User: The target is a Streptomyces isomerase: MSDITTTVTQYLALWNETDADKRAAGIAELFAPDAPYIDPLAAVEGHEGFGAVVAGAQEQFKGLSFELHGTVDTHHNLARFQWGLVTAPGTEPVAIGFDVLVTGDDGRIKGVYGFLDKVPGA
The starting design is an antibody Fv: VH: EVKLEESGGGLVQPGGSMKLSCVASGFTFSEKPMNWVRQSPEKGLDWVAEILRKKQGGVTHYAESVKGRFTISRDDSKNSVYLQMNNLRPEDTGIYYCTPAEPSESYWGQGTLVTVSA VL: DVVMTQTPLSLPVSLGDQASISCRSSQSPGIFALFVYIHWFLQKPGQSPKLLIYKASNRASGVPERFSGSGSGTDFTLKISRVEAEDLGVYFCSQSRLFTQTFGGGTKLEIK

Computed backbone of the complex, before any changes:
Amino acid sequence: MSDITTTVTQYLALWNETDADKRAAGIAELFAPDAPYIDPLAAVEGHEGFGAVVAGAQEQFKGLSFELHGTVDTHHNLARFQWGLVTAPGTEPVAIGFDVLVTGDDGRIKGVYGFLDKVPGA
Amino acid sequence: EVKLEESGGGLVQPGGSMKLSCVASGFTFSEKPMNWVRQSPEKGLDWVAEILRKKQGGVTHYAESVKGRFTISRDDSKNSVYLQMNNLRPEDTGIYYCTPAEPSESYWGQGTLVTVSA
Amino acid sequence: DVVMTQTPLSLPVSLGDQASISCRSSQSPGIFALFVYIHWFLQKPGQSPKLLIYKASNRASGVPERFSGSGSGTDFTLKISRVEAEDLGVYFCSQSRLFTQTFGGGTKLEIK
């Protein structure tokens, strides 16, 4: 329970890591090899798939950062949380997502399943 | 009834400066990002700048053609958005409109004419 | 940079005709499709642009049902099922992205 909240924090940090080598290393440390990442915009598997999604998002959203929005709710190996895409820390997000993150017995991410709660222009 | 009233346009020589104003009513101004868009016969409709809501940091964005020369700002207490234009060029000539950036609420006023000519 | 190409540039019609205007984006929205939107405006002679369709297919308030928008990816269409005199003018498409907007060059709808 306590370690999965740390995993969520590390997961969100990957979305903000702009050094491609550091990001790839972090993904390999944090994710199981075949873990799915699924949101309304992408459905991929594995480290390379997730890395491509993050790289694409960083390019589209230059000048923005991802941050936890609210708290992390956890049970066993599940976490649910919202994240915000923000112009600066603590500002109202321009987009809000909702994710469920699943860990395996080794503590690595086994899957991430996401939704968008607020999109820009809404 | 939504109303947008642009003002401050006129004739100016190349290299000159001008400040446009837009006063809005009929909607909650502080809850809307605001745009400036210009129109000329030669170039059609051309987005100029956007300013986000104060809650989102009031962050500004500019078309490449005006970056460094134009400054968008807002005063929510006056329901107003402004465009400071410096180092004006003939290609900046056109009718300037302010609009809310919300997709479903793209209302336009009558615009204000800016003519940049020797 | 995104370029929005409208066709045709001029569309002569008779009243009561069906009309169709095309708008093509130079770039696919890709994985960010939910953050990229197409809109349609009408500018009648001597007037400011007015919103007709937002987010590809949603009619703005007060827009008659004879107007419809469709399309996805890079190709979008505005259709008018029966053209009326008040529909004449210049139609513009636009693409909004997260902090930018790009307009098409316009299509003049005019009587034959």
How does it sit?

Model: All structures and binding effects here are predicted; none are measured. Numbering is sequential along each chain. Heavy-chain CDR-H2 meets the target loop carrying T87 and E92, where heavy-chain R53 forms a salt bridge with E92. Light-chain CDR-L1 and CDR-L3 cover a hydrophobic patch including target L41, F61, L64, L116 and P120.

User: With R to N at heavy-chain position 53 and I to K at light-chain position 31, can the candidate out-bind the starting design?

Model: Yes, it is predicted to, and it becomes the running best. Heavy-chain N53 replaces the salt bridge with a hydrogen bond to target E92 and removes a positive charge near target K118, which may ease repulsion. Light-chain K31 only grazes target L41, where isoleucine packs, while light-chain L34 gains a backbone hydrogen bond to target Q60. Neither substitution can be credited alone.

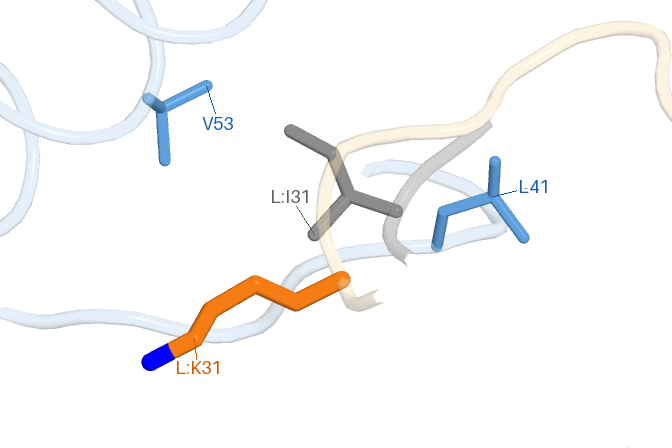
I to K at light-chain position 31 with target L41 and V53, showing the old side chain gray, the new orange and the target's residues blue. Each close-up shows one of several predicted models, with close polar atoms joined by dashes; the text goes by what most predictions agree on, which may be fewer bonds.

User: Would G to P at heavy-chain position 57, with S to R at heavy-chain position 104, make a stronger or weaker candidate?

Model: Much weaker, the prediction suggests. Originally, heavy-chain G57 brushes target T87 and T91, and heavy-chain S104 brushes target G121. The variant has no reliable pose. Proline may constrain CDR-H2, or arginine may crowd CDR-H3, but their effects cannot be separated.

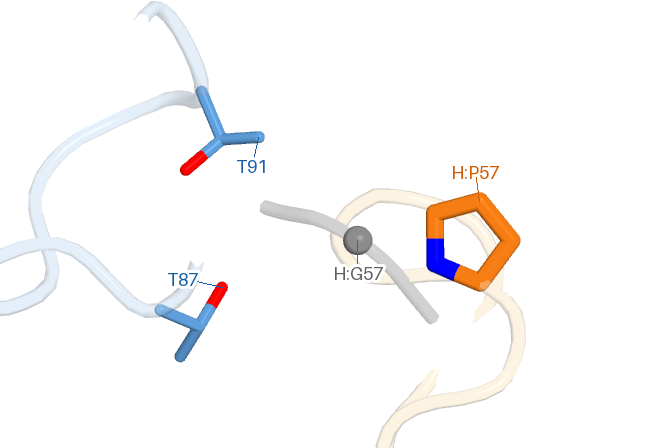
G to P at heavy-chain position 57, with target T87 and T91.

User: With T replacing F at light-chain position 35, is binding tighter than for the running best?

Model: No, F to T is predicted to bind less tightly. The phenylalanine lies against target F61, L85, A95, L116, V119 and P120, whereas threonine only skims Q60. A small polar side chain probably cannot fill this hydrophobic site.

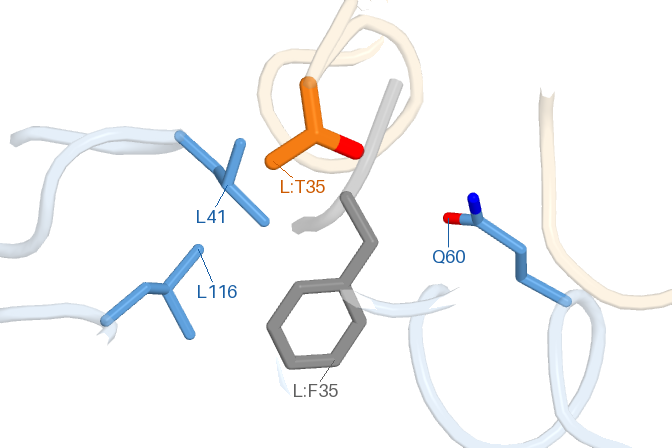
F to T at light-chain position 35, with target L41, Q60 and L116, the old binder laid onto the new pose.

User: Can F to W at light-chain position 35, plus K to R at light-chain position 55, out-bind the running best?

Model: No, they roughly tie in the prediction, so neither is kept. Tryptophan retains the phenylalanine's target contacts except V119, and arginine, like lysine, only grazes the target's C-terminal tail. A large aromatic seems tolerated, though the two effects could offset each other.

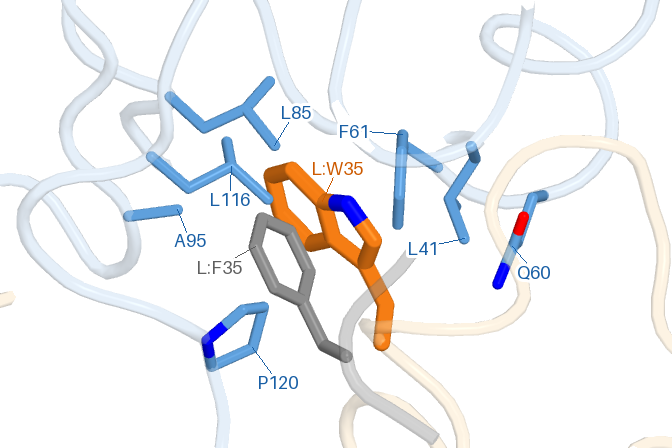
F to W at light-chain position 35, with target L41, Q60, F61, L85, A95, L116 and P120.

User: Would G to S at heavy-chain position 57 make a stronger or weaker binder?

Model: Weaker, going by the prediction. Serine keeps glycine's faint contacts with target T87 and T91 and adds one with A88. That doesn't explain the loss; perhaps the loop needs a backbone shape that glycine adopts more easily.

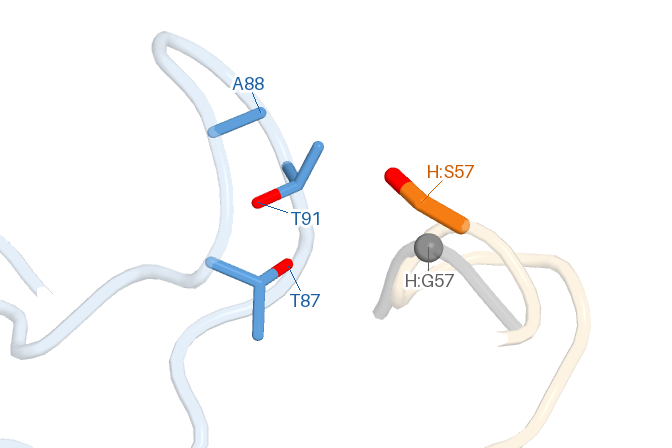
G to S at heavy-chain position 57, with target T87, A88 and T91.

User: Does K to V at heavy-chain position 55 give tighter binding than the running best?

Model: No, predicted binding is far weaker. The lysine rests against target E92, and their backbones share a hydrogen bond. With valine, no dependable pose emerges. A short, branched side chain may disturb that backbone pairing, and it also removes a positive charge beside the glutamate.

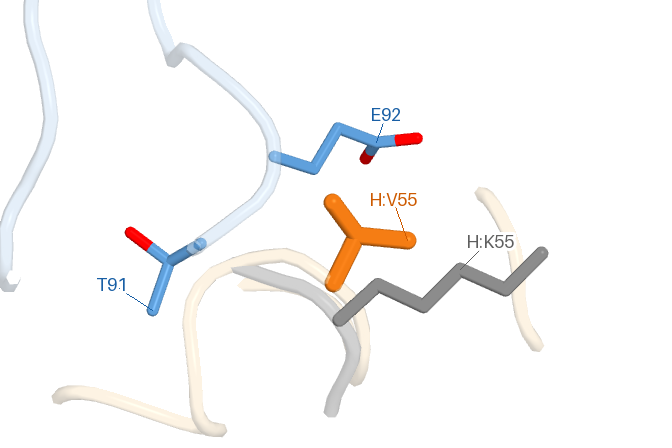
K to V at heavy-chain position 55, with target T91 and E92, the variant laid onto the earlier design's pose.

User: Can the candidate with G to D at heavy-chain position 57 out-bind the running best?

Model: No, it is predicted to fall far short. Aspartate lightly touches target A88 and T91 instead of T87 and T91, and light-chain Y37 loses contact with target V119. As with serine, giving up glycine's flexibility may be costly, and a negative charge on a loop facing target E92 could add to the penalty.

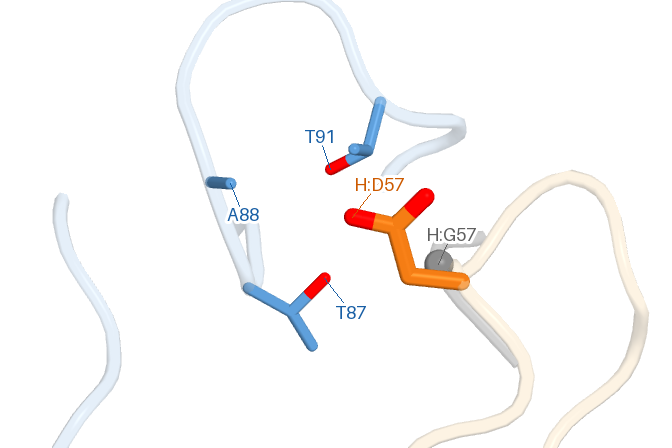
G to D at heavy-chain position 57, with target T87, A88 and T91.

User: Would Q to W at light-chain position 101 make a stronger or weaker candidate?

Model: Stronger, by prediction, and it becomes the running best. Glutamine makes no lasting target contact, but tryptophan reaches A122, the target's last residue. Heavy-chain E102 also trades its contact with target G121 for a backbone hydrogen bond to A122. The broad ring plausibly gives the tail a surface to settle on.

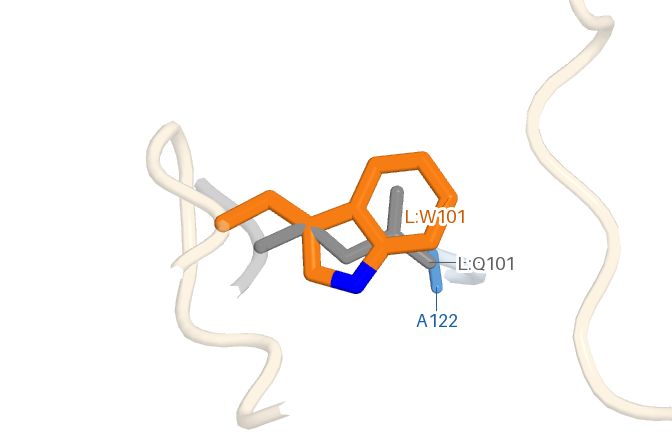
Q to W at light-chain position 101, with target A122.

User: Does H to L at light-chain position 39 tighten binding relative to the running best?

Model: No, it is expected to loosen it. Histidine sits against target A122, while leucine makes no persistent contact, and the hydrogen bond from heavy-chain E102 to A122 disappears. The flat, polar ring may support the tail in a way leucine cannot.

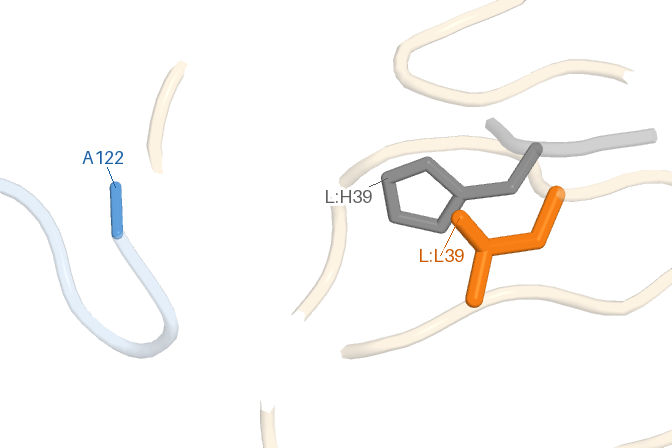
H to L at light-chain position 39, with target A122.

User: Can Q to Y at heavy-chain position 56 out-bind the running best?

Model: No, it falls well short in the prediction. Tyrosine keeps glutamine's contacts with target T87 and E92, adding packing on V94 and a hydrogen bond to K118. However, the pose shifts, and heavy-chain N53 and E102 lose their hydrogen bonds to target E92 and A122. The ring seems to gain local contacts at the expense of the overall fit.

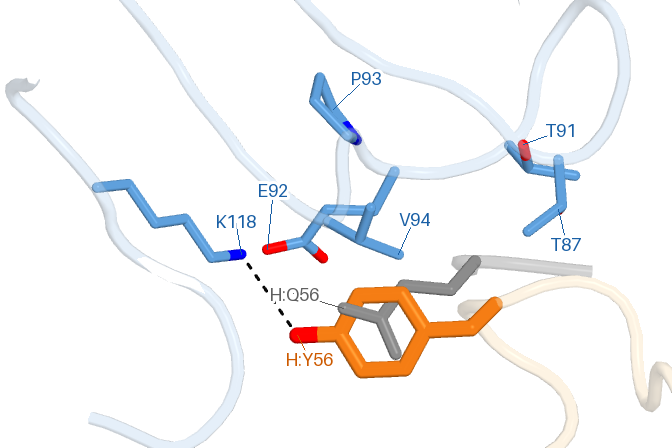
Q to Y at heavy-chain position 56, with target T87, T91, E92, P93, V94 and K118.

User: Would G to Q at heavy-chain position 57 be stronger or weaker?

Model: Much weaker, as modelled. Where glycine scarcely touches the target, glutamine hydrogen-bonds to T87 and leans on T91. These contacts don't account for the drop. Every replacement tried here fares worse, suggesting a need for glycine itself.

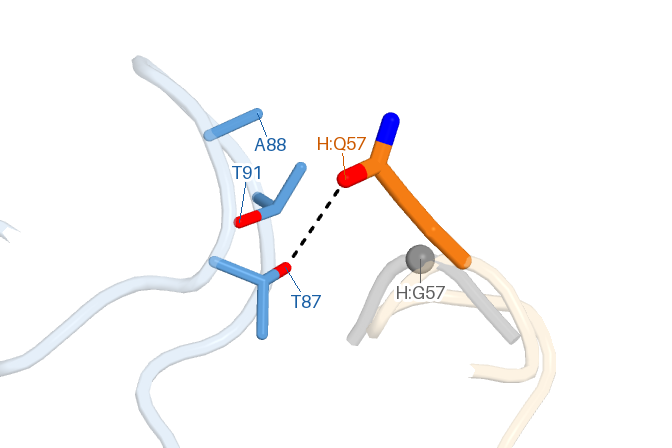
G to Q at heavy-chain position 57, with target T87, A88 and T91.

User: Does K to R at light-chain position 55, on its own, bind more tightly than the running best?

Model: Yes, more tightly in the prediction, and it becomes the running best. Both side chains merely graze target V119, so the contacts offer no explanation. The earlier tie includes light-chain W35 and lacks light-chain W101, so the benefit may depend on context.

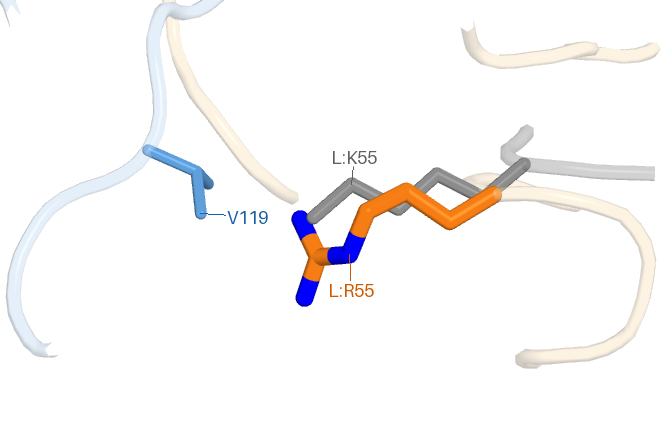
K to R at light-chain position 55, with target V119.

User: Can W to Q at light-chain position 101 out-bind the running best?

Model: No, it is predicted to fall short, so tryptophan stays. Restoring glutamine removes this position's contact with target A122, while heavy-chain P103 takes over from heavy-chain A101 against target G121. This supports the inference that the ring helps hold the tail, with either lysine or arginine at light-chain position 55.

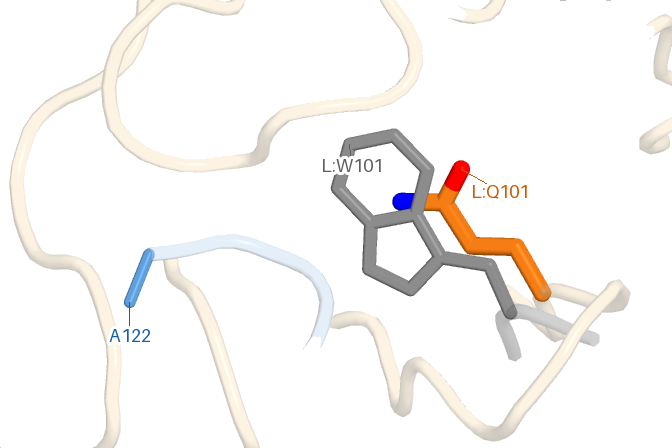
W to Q at light-chain position 101, with target A122.

User: With light-chain R55 in place, would Q to Y at heavy-chain position 56 be stronger or weaker?

Model: Far weaker again, according to the prediction. Tyrosine retains the contacts with target T87 and E92 and adds V94, this time without bonding to K118. The pose again moves, and heavy-chain N53 loses its bond to target E92. The bulky ring probably suits this spot poorly in either background.

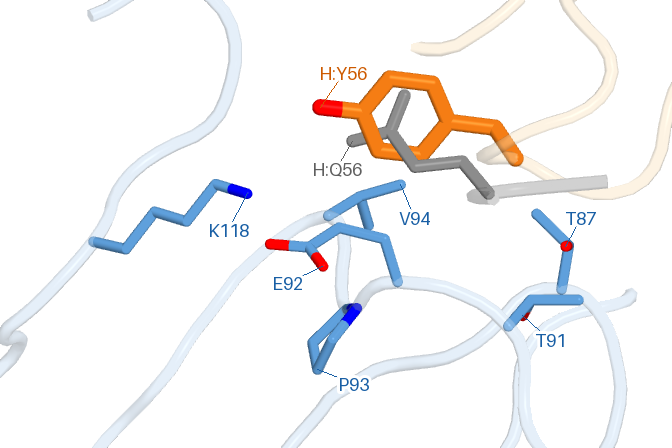
Q to Y at heavy-chain position 56, with target T87, T91, E92, P93, V94 and K118.

User: Does the candidate with N to T at heavy-chain position 53 bind more tightly than the running best?

Model: No, about as tightly by prediction, so asparagine stays. Threonine gives up the hydrogen bond and only brushes target E92. That bond therefore seems dispensable, and its loss alone is unlikely to explain the tyrosine results.

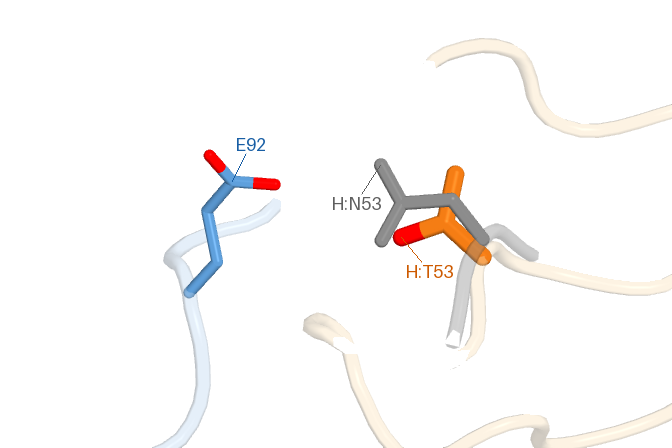
N to T at heavy-chain position 53, with target E92.

User: Can L to G at light-chain position 34 out-bind the running best?

Model: No, it is predicted to fall far behind. Glycine preserves the backbone hydrogen bond to target Q60 but loses leucine's packing against target L41 and L116. Light-chain F35 picks up contact with L41, apparently too little to compensate. The substitution likely leaves a hydrophobic gap and may loosen CDR-L1.

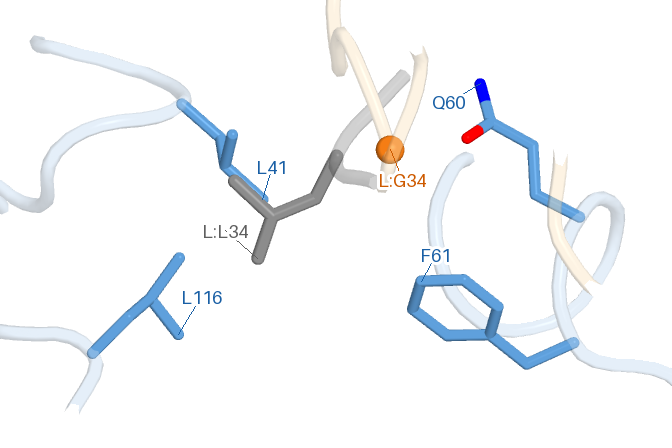
L to G at light-chain position 34, with target L41, Q60, F61 and L116.

User: Which design is best overall?

Model: It combines R to N at heavy-chain position 53 with three light-chain substitutions: I to K at position 31, K to R at position 55 and Q to W at position 101. It is predicted to bind far better than the start, with a confidently modelled interface.

Its sequences are: VH: EVKLEESGGGLVQPGGSMKLSCVASGFTFSEKPMNWVRQSPEKGLDWVAEILNKKQGGVTHYAESVKGRFTISRDDSKNSVYLQMNNLRPEDTGIYYCTPAEPSESYWGQGTLVTVSA VL: DVVMTQTPLSLPVSLGDQASISCRSSQSPGKFALFVYIHWFLQKPGQSPKLLIYRASNRASGVPERFSGSGSGTDFTLKISRVEAEDLGVYFCSQSRLFTWTFGGGTKLEIK

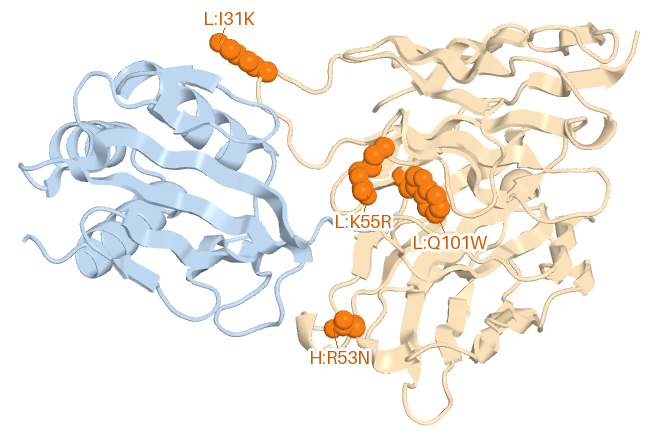
The final complex, with the target pale blue, the binder pale orange and side chains differing from the start as orange spheres.

User: What does this target want from a binder?

Model: The predictions favor filling its hydrophobic patch with leucine at light-chain position 34 and a large aromatic at 35, flanked by light-chain F32, L98 and F99. At the target's tail, they favor light-chain W101 and H39 near A122, and light-chain R55 for reasons that remain unclear.

Along the target loop carrying T87 and E92, they favor heavy-chain K55 and Q56, which form backbone hydrogen bonds, followed by G57. A small neutral polar residue, asparagine or threonine, suits heavy-chain position 53.

They disfavor shrinking light-chain L34 or F35, putting leucine at light-chain position 39, and, on the heavy chain, valine at 55, tyrosine at 56 or replacing G57, even when the new side chain adds contacts.